The starting design was a 66-residue minibinder against a Flavobacterium protein annotated as a plasmid stabilization system. Its second helix lay across the target's helices, while a loop and short strand ran along the edge of the target's sheet.

Target: MNYLIKIRKQALLNIEESAEWYKEKQQGLELKFLKDLNSAIDIISKDPEKFQVRYRDVRIKFLKKFDFGIHYIIDENSIHILAVFHTSRSPLK

Starting design: MEELKEEVKKLAKSLNAKDPFDVFVVFVKMYANKDLKKKLRKEIKKEPDEYISMKELANAMLEALS

Computed backbone of the complex, before any changes:
């Protein structure tokens, strides 16, 4: 069963800001970031209940290669991405 | 520039673009261009708490290139 991906417009800006930061550090690093992000989203879409609820209805999938978390909720047949945050800024892991 | 337009046309042709990676790559590329960023920012920052699908984002990007 495939879930629809919806993304909060603020989370889209989170992704762009992070990608631009990596591009400025090293050409091509932004594509690696986006690929890792997409792999995590693909994992979420295949088994969205796999990752524990962390607060309220929100679940977090951490990226494999980059220190970011995808904050999302499940709403019927859709996955709503609320935010994409760097984990070093959160006191909780 | 012409490569970016071709990428968006491919996304628009599918209309059911399901791969977030391709959509995100194009979005980031468009946001690196000052004129395209201005057009997209107008749409994105208007309602930052609203959700957008990958299809809706692809359509917004196509419109910004028109």
């Amino acid at each position: 069963m495939n879930y629809l991906i919806k993304i909060r417009k603020q989370a889209l800006l989170n992704i762009e800001e992070s990608a631009e930061w990596y591009k400025e550090k090293q050409q091509g690093l932004e594509l690696k970031f986006l690929k890792d992000l997409n792999s995590a989203i693909d994992i979420i879409s295949k088994d969205p209940e796999k990752f524990q609820v962390r607060y309220r209805d929100v679940r977090i999938k951490f990226l494999k290669k980059f220190d970011f978390g995808i904050h999302y909720i499940i709403d019927e047949n859709s996955i709503h991405i609320l935010a994409v945050f760097h984990t070093s800024r959160s006191p909780l892991k | 520039m012409e490569e970016l337009k071709e990428e968006v046309k491919k996304l628009a042709k599918s209309l059911n673009a399901k791969d977030p990676f391709d959509v995100f790559v194009v979005f980031v590329k468009m946001y690196a261009n000052k004129d395209l960023k201005k057009k997209l920012r107008k749409e994105i920052k208007k309602e930052p708490d609203e959700y957008i699908s990958m299809k809706e984002l692809a359509n917004a990007m196509l419109e910004a290139l028109s």

All structures and binding outcomes here were computed; nothing was measured. Each variant made replacements in the best binder so far, the template, which was initially the starting design.

The first variant combined F21Y and F27I. Binder F21 had lain against target L34, K35 and N38, and F27 against target L12 and E16. It ranked lower. Y21 shifted to target D42, I27 made no lasting contact, and binder V25 and V28 lost their partners, suggesting that the helix had slipped.

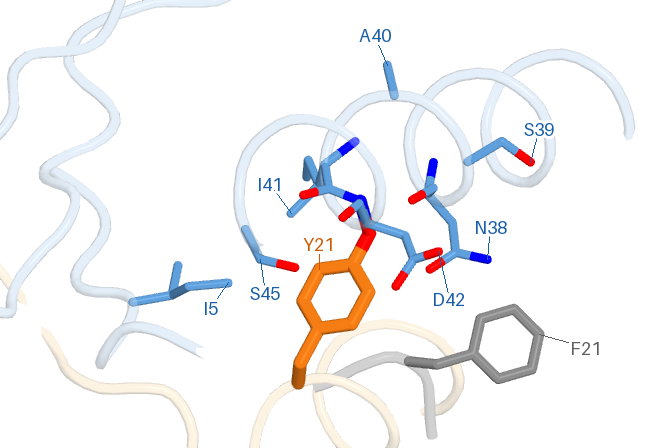
F21Y near target N38, I41 and D42, with the old binder laid onto the new pose, the old side chain gray, the new one orange and target residues blue. These views use one predicted model apiece and draw its polar contacts as dashes; some don't hold up in repeat predictions, and the text doesn't count them.

A32W came with Y51L. Binder A32 had no regular partner, while Y51 covered target K6, I7, R8, H80 and L82. The ranking was essentially unchanged. W32 reached target K23 and E30, and the smaller L51 kept its site apart from L82, so gains and losses may have cancelled.

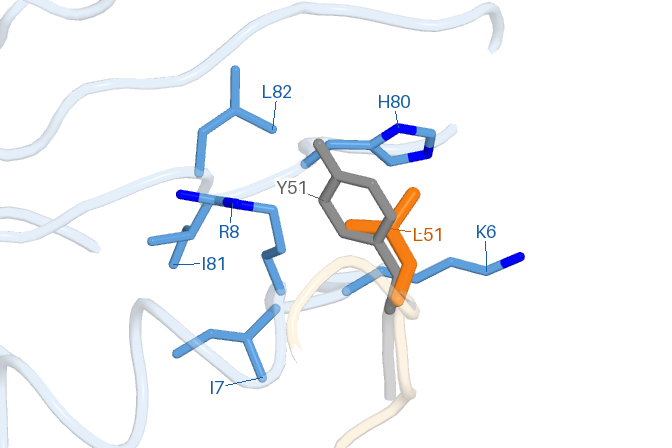
Y51L beside target K6, R8, H80 and L82.

M54N and L57G altered the binder's fourth helix, where M54 met target I5 and I7, and L57 met target L12. The predicted effect was strongly negative, and the binder could not be placed reliably. Removing hydrophobic bulk probably left this patch uncovered, and glycine may also have loosened the helix.

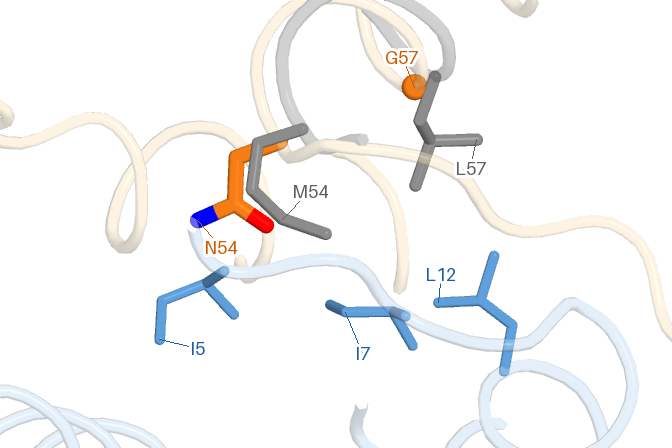
M54N and L57G with target I5, I7 and L12.

Next, F21Y was paired with I52L. Binder F21 sat against target L34, K35 and N38; I52, in the strand, touched target K9 and formed a backbone hydrogen bond with target I7. This variant came out ahead in the prediction and became the template. Both new residues kept those contacts, and binder F24 additionally reached target L34. A subtly better fit is plausible, but the contacts did not show which replacement mattered.

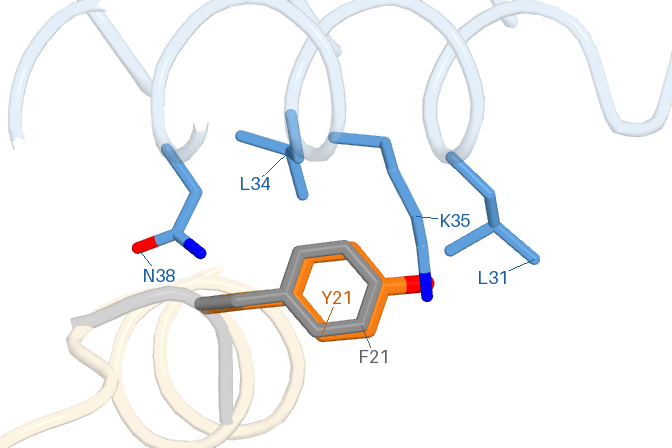
F21Y beside target L31, L34, K35 and N38.

F24W and L52E followed. Binder F24 nestled among target I7, I15, L34, L37 and I41, and L52 paired with target I7. The variant ranked far lower, with no dependable binding mode. Tryptophan may have crowded the hydrophobic pocket, and glutamate may have put a charge where the strand needed a nonpolar side chain.

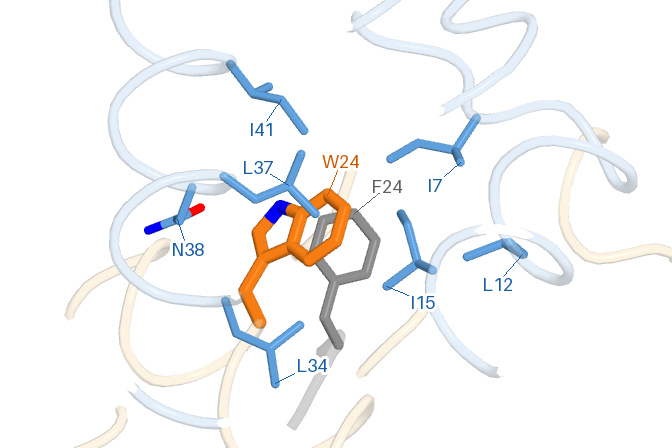
F24W among target I7, I15, L34, L37 and I41.

In K45G with L52M, binder K45 had only grazed target L13, whereas L52 met target I7 and K9. The pair came out far behind in the prediction, leaving the binder's position uncertain. Glycine could have destabilized the third helix, or flexible methionine could have fitted less well than a branched side chain.

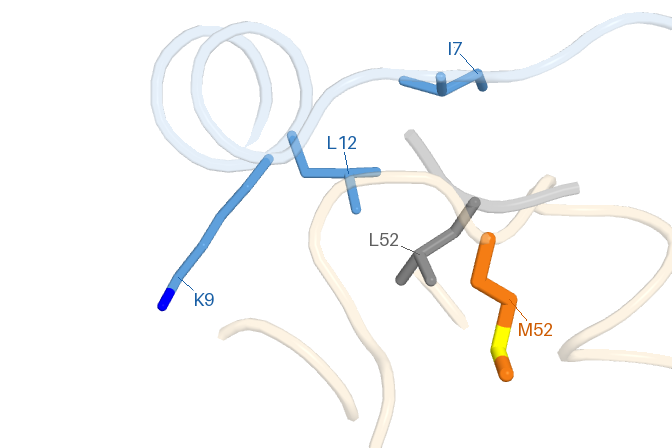
L52M near target I7, K9 and L12.

Y21F, a reversion, accompanied E50D. Binder Y21 touched target L34, K35 and N38, and E50 held target K9 through a backbone hydrogen bond and a salt bridge. The ranking hardly moved. F21 kept the same partners, while D50 preserved the backbone bond and formed its salt bridge with target R8 instead. The shorter acid apparently still suited this basic stretch.

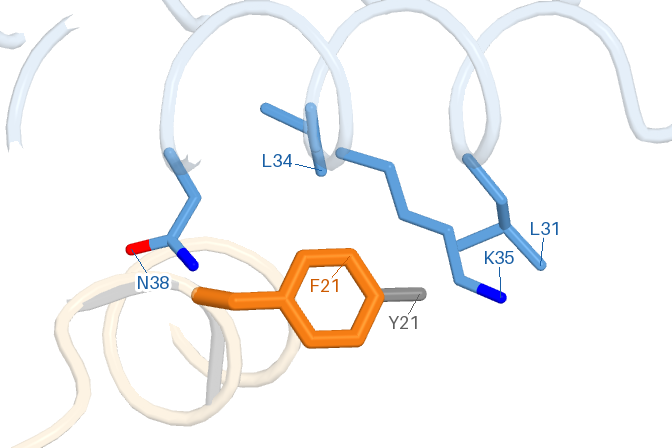
Y21F beside target L31, L34, K35 and N38.

L52N and S53Q both fell in the binder's strand, where L52 bonded to target I7 and S53 brushed target L4, I5 and K6. Their predicted effect was sharply negative, and no trustworthy arrangement emerged. Asparagine, being polar and poorly suited to strands, may have disrupted the pairing, though S53Q could have contributed.

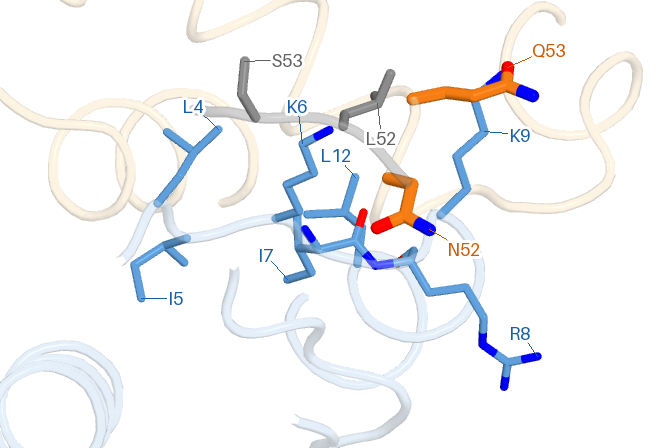
L52N and S53Q along target L4 to K9, with the variant laid onto the earlier design's pose.

F24W was then combined with K45R. Binder F24 filled the pocket around target I7, I15 and L37, and K45 skimmed target L13. This ranked lower than the template. W24 stayed in the pocket but lost target L37, and R45 found no consistent partner. New salt bridges from binder K37 and R41 did not compensate, perhaps because the larger ring seated poorly.

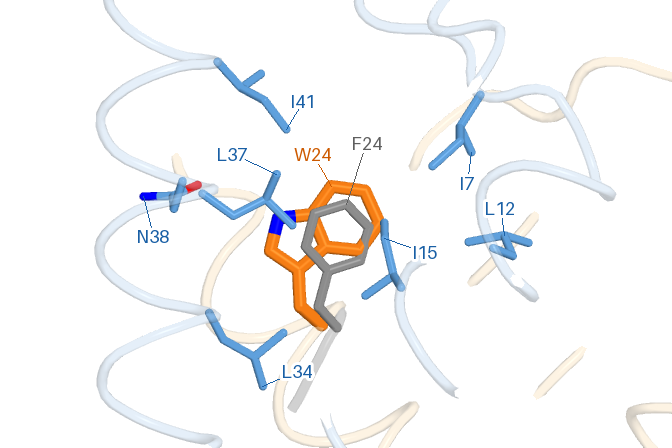
F24W with target I7, I15, L34, L37 and I41.

K37M and E50N each removed a charge. Binder K37 had no persistent contact, while E50 formed a salt bridge with target K9. The variant fell well behind in the prediction. M37 only brushed target E16, and N50 kept the backbone bond but lost the salt bridge. Charge complementarity probably suffered, either at basic target R8 and K9 or at acidic target E16 and E20.

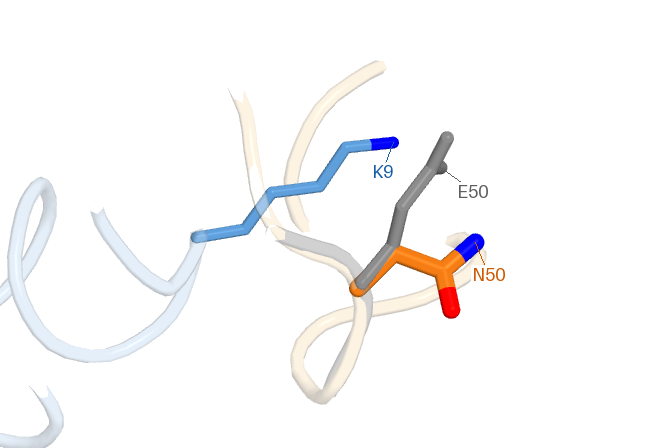
E50N beside target K9.

D19K arrived with Y51F. Binder D19 had hydrogen-bonded to target N38, and Y51 rested on the target's sheet. The predicted effect was neutral. K19 merely grazed N38, and F51 retained all of tyrosine's partners, suggesting that neither that hydrogen bond nor the hydroxyl was essential.

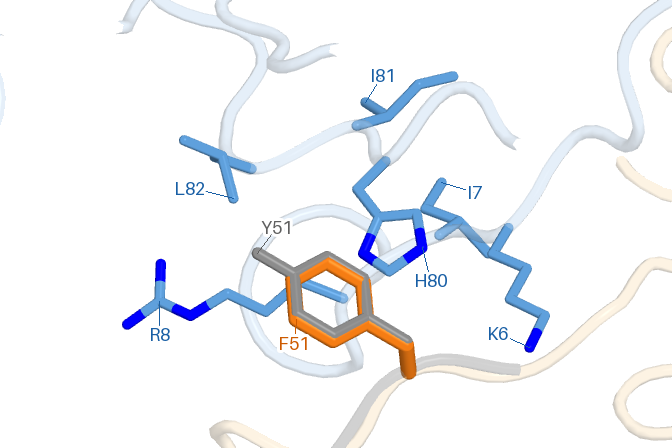
Y51F against target K6, R8, H80 and L82.

Another variant joined Y51F to A60P. Binder Y51 spanned target K6 to R8, H80 and L82, while A60, in the fourth helix, made no regular target contact. It ranked much lower. F51 again kept its partners and P60 gained none, but binder D19 and Y21 lost contacts. Since Y51F had been tolerated alongside D19K, proline distorting the helix was the likelier cause.

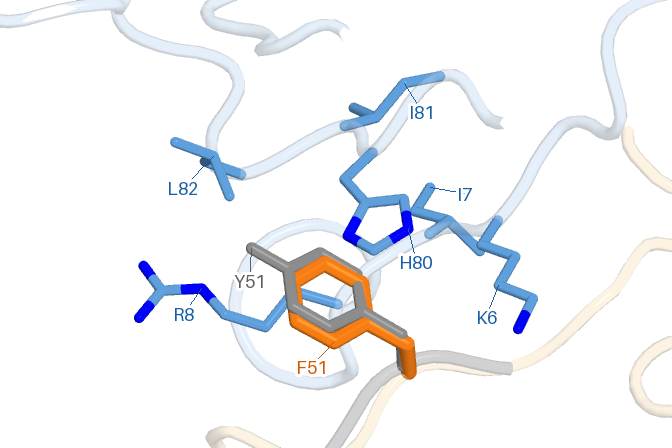
Y51F with target K6, I7, R8, H80 and L82.

F27L and M54L placed leucines where binder F27 had met target L12 and E16, and M54 had met target I7. The predicted effect was negative. L27 only just reached target L12, and L54 made glancing contact with target I5 and I7. Both probably lacked the reach of the originals.

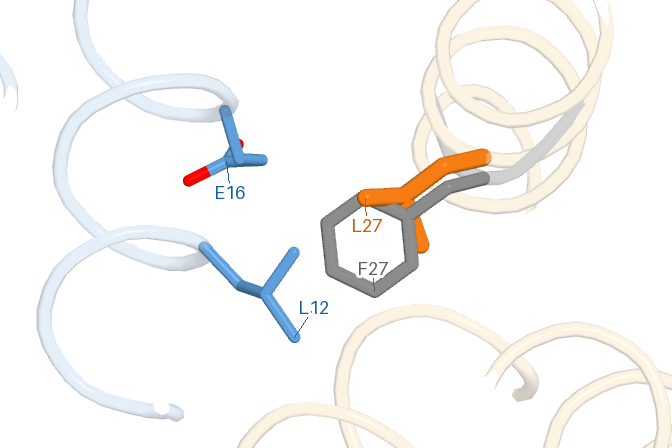
F27L near target L12 and E16.

E47W and P48Y changed the loop before the binder's strand. E47 had lightly touched target K9, and P48 formed a backbone hydrogen bond with target Q10. The variant came out far behind, and the prediction could not settle on a complex. Losing proline's rigidity while adding bulky rings may have reshaped the loop.

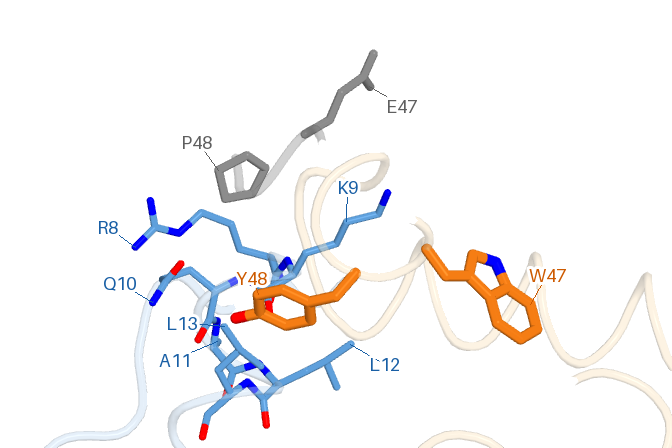
E47W and P48Y near target R8 to L13, with the variant laid onto the earlier design's pose.

D19T was tested with L52K. Binder D19 bonded to target N38, and L52 lay against target K9 while pairing with target I7. This ranked far below the template, without a reliable placement. Position 19 had seemed tolerant earlier, so the loss of leucine was the stronger suspect, especially with a positive charge introduced beside target K9.

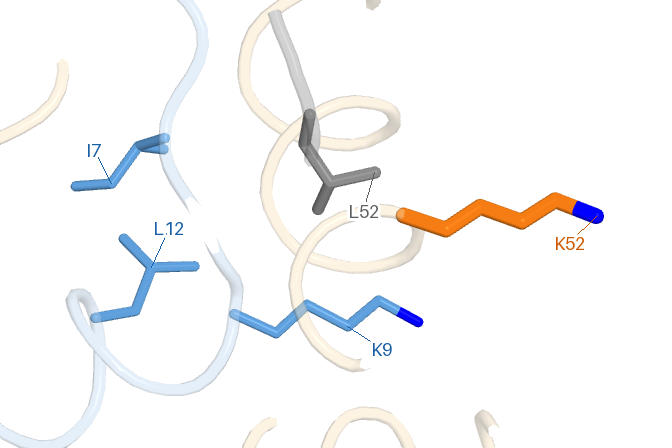
L52K near target I7, K9 and L12, with the variant laid onto the earlier design's pose.

R41Y was combined with E50D. Binder R41, in the third helix, had only skimmed target L13, and E50 made a backbone bond and salt bridge with target K9. The variant ranked higher and became the template. Y41 lay against target L12, L13 and E16 and hydrogen-bonded to the backbone of L12, while D50 kept the backbone bond without the salt bridge. The second helix also shifted, moving binder Y21 from target L34 and K35 toward D42. Tyrosine's ring and hydroxyl plausibly explained the gain, although R41Y was never tested alone.

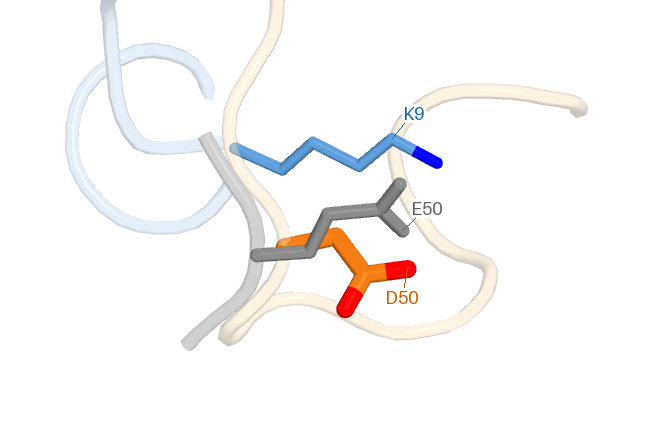
E50D beside target K9.

That design, carrying F21Y, R41Y, E50D and I52L, was the best overall. It ranked higher than the start, and its interface was predicted with confidence.

Final design: MEELKEEVKKLAKSLNAKDPYDVFVVFVKMYANKDLKKKLYKEIKKEPDDYLSMKELANAMLEALS

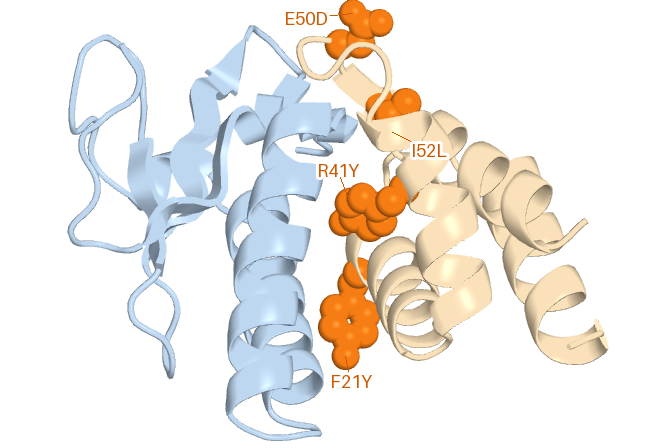
The whole final complex, with the target pale blue, the binder pale orange and side chains that differ from the start as orange spheres.

Against this target, the predictions favored backbone pairing along target I5 to Q10, supported by a branched hydrophobic residue at binder 52, proline at 48 and acids at 49 and 50 near target R8 and K9. Over the target's helices, they favored phenylalanine at binder 24 and 27, an aromatic ring at 21, tyrosine at 41 and lysine at 37 facing target E16 and E20. Methionine at 54 and leucine at 57 were best kept, while 19 and 51 appeared more tolerant. Although replacements always came in pairs, the results argued against polar, charged or unbranched side chains at 52, tryptophan at 24, smaller residues at 27, bulky rings at 47 and 48, and glycine or proline substitutions within the binder's helices.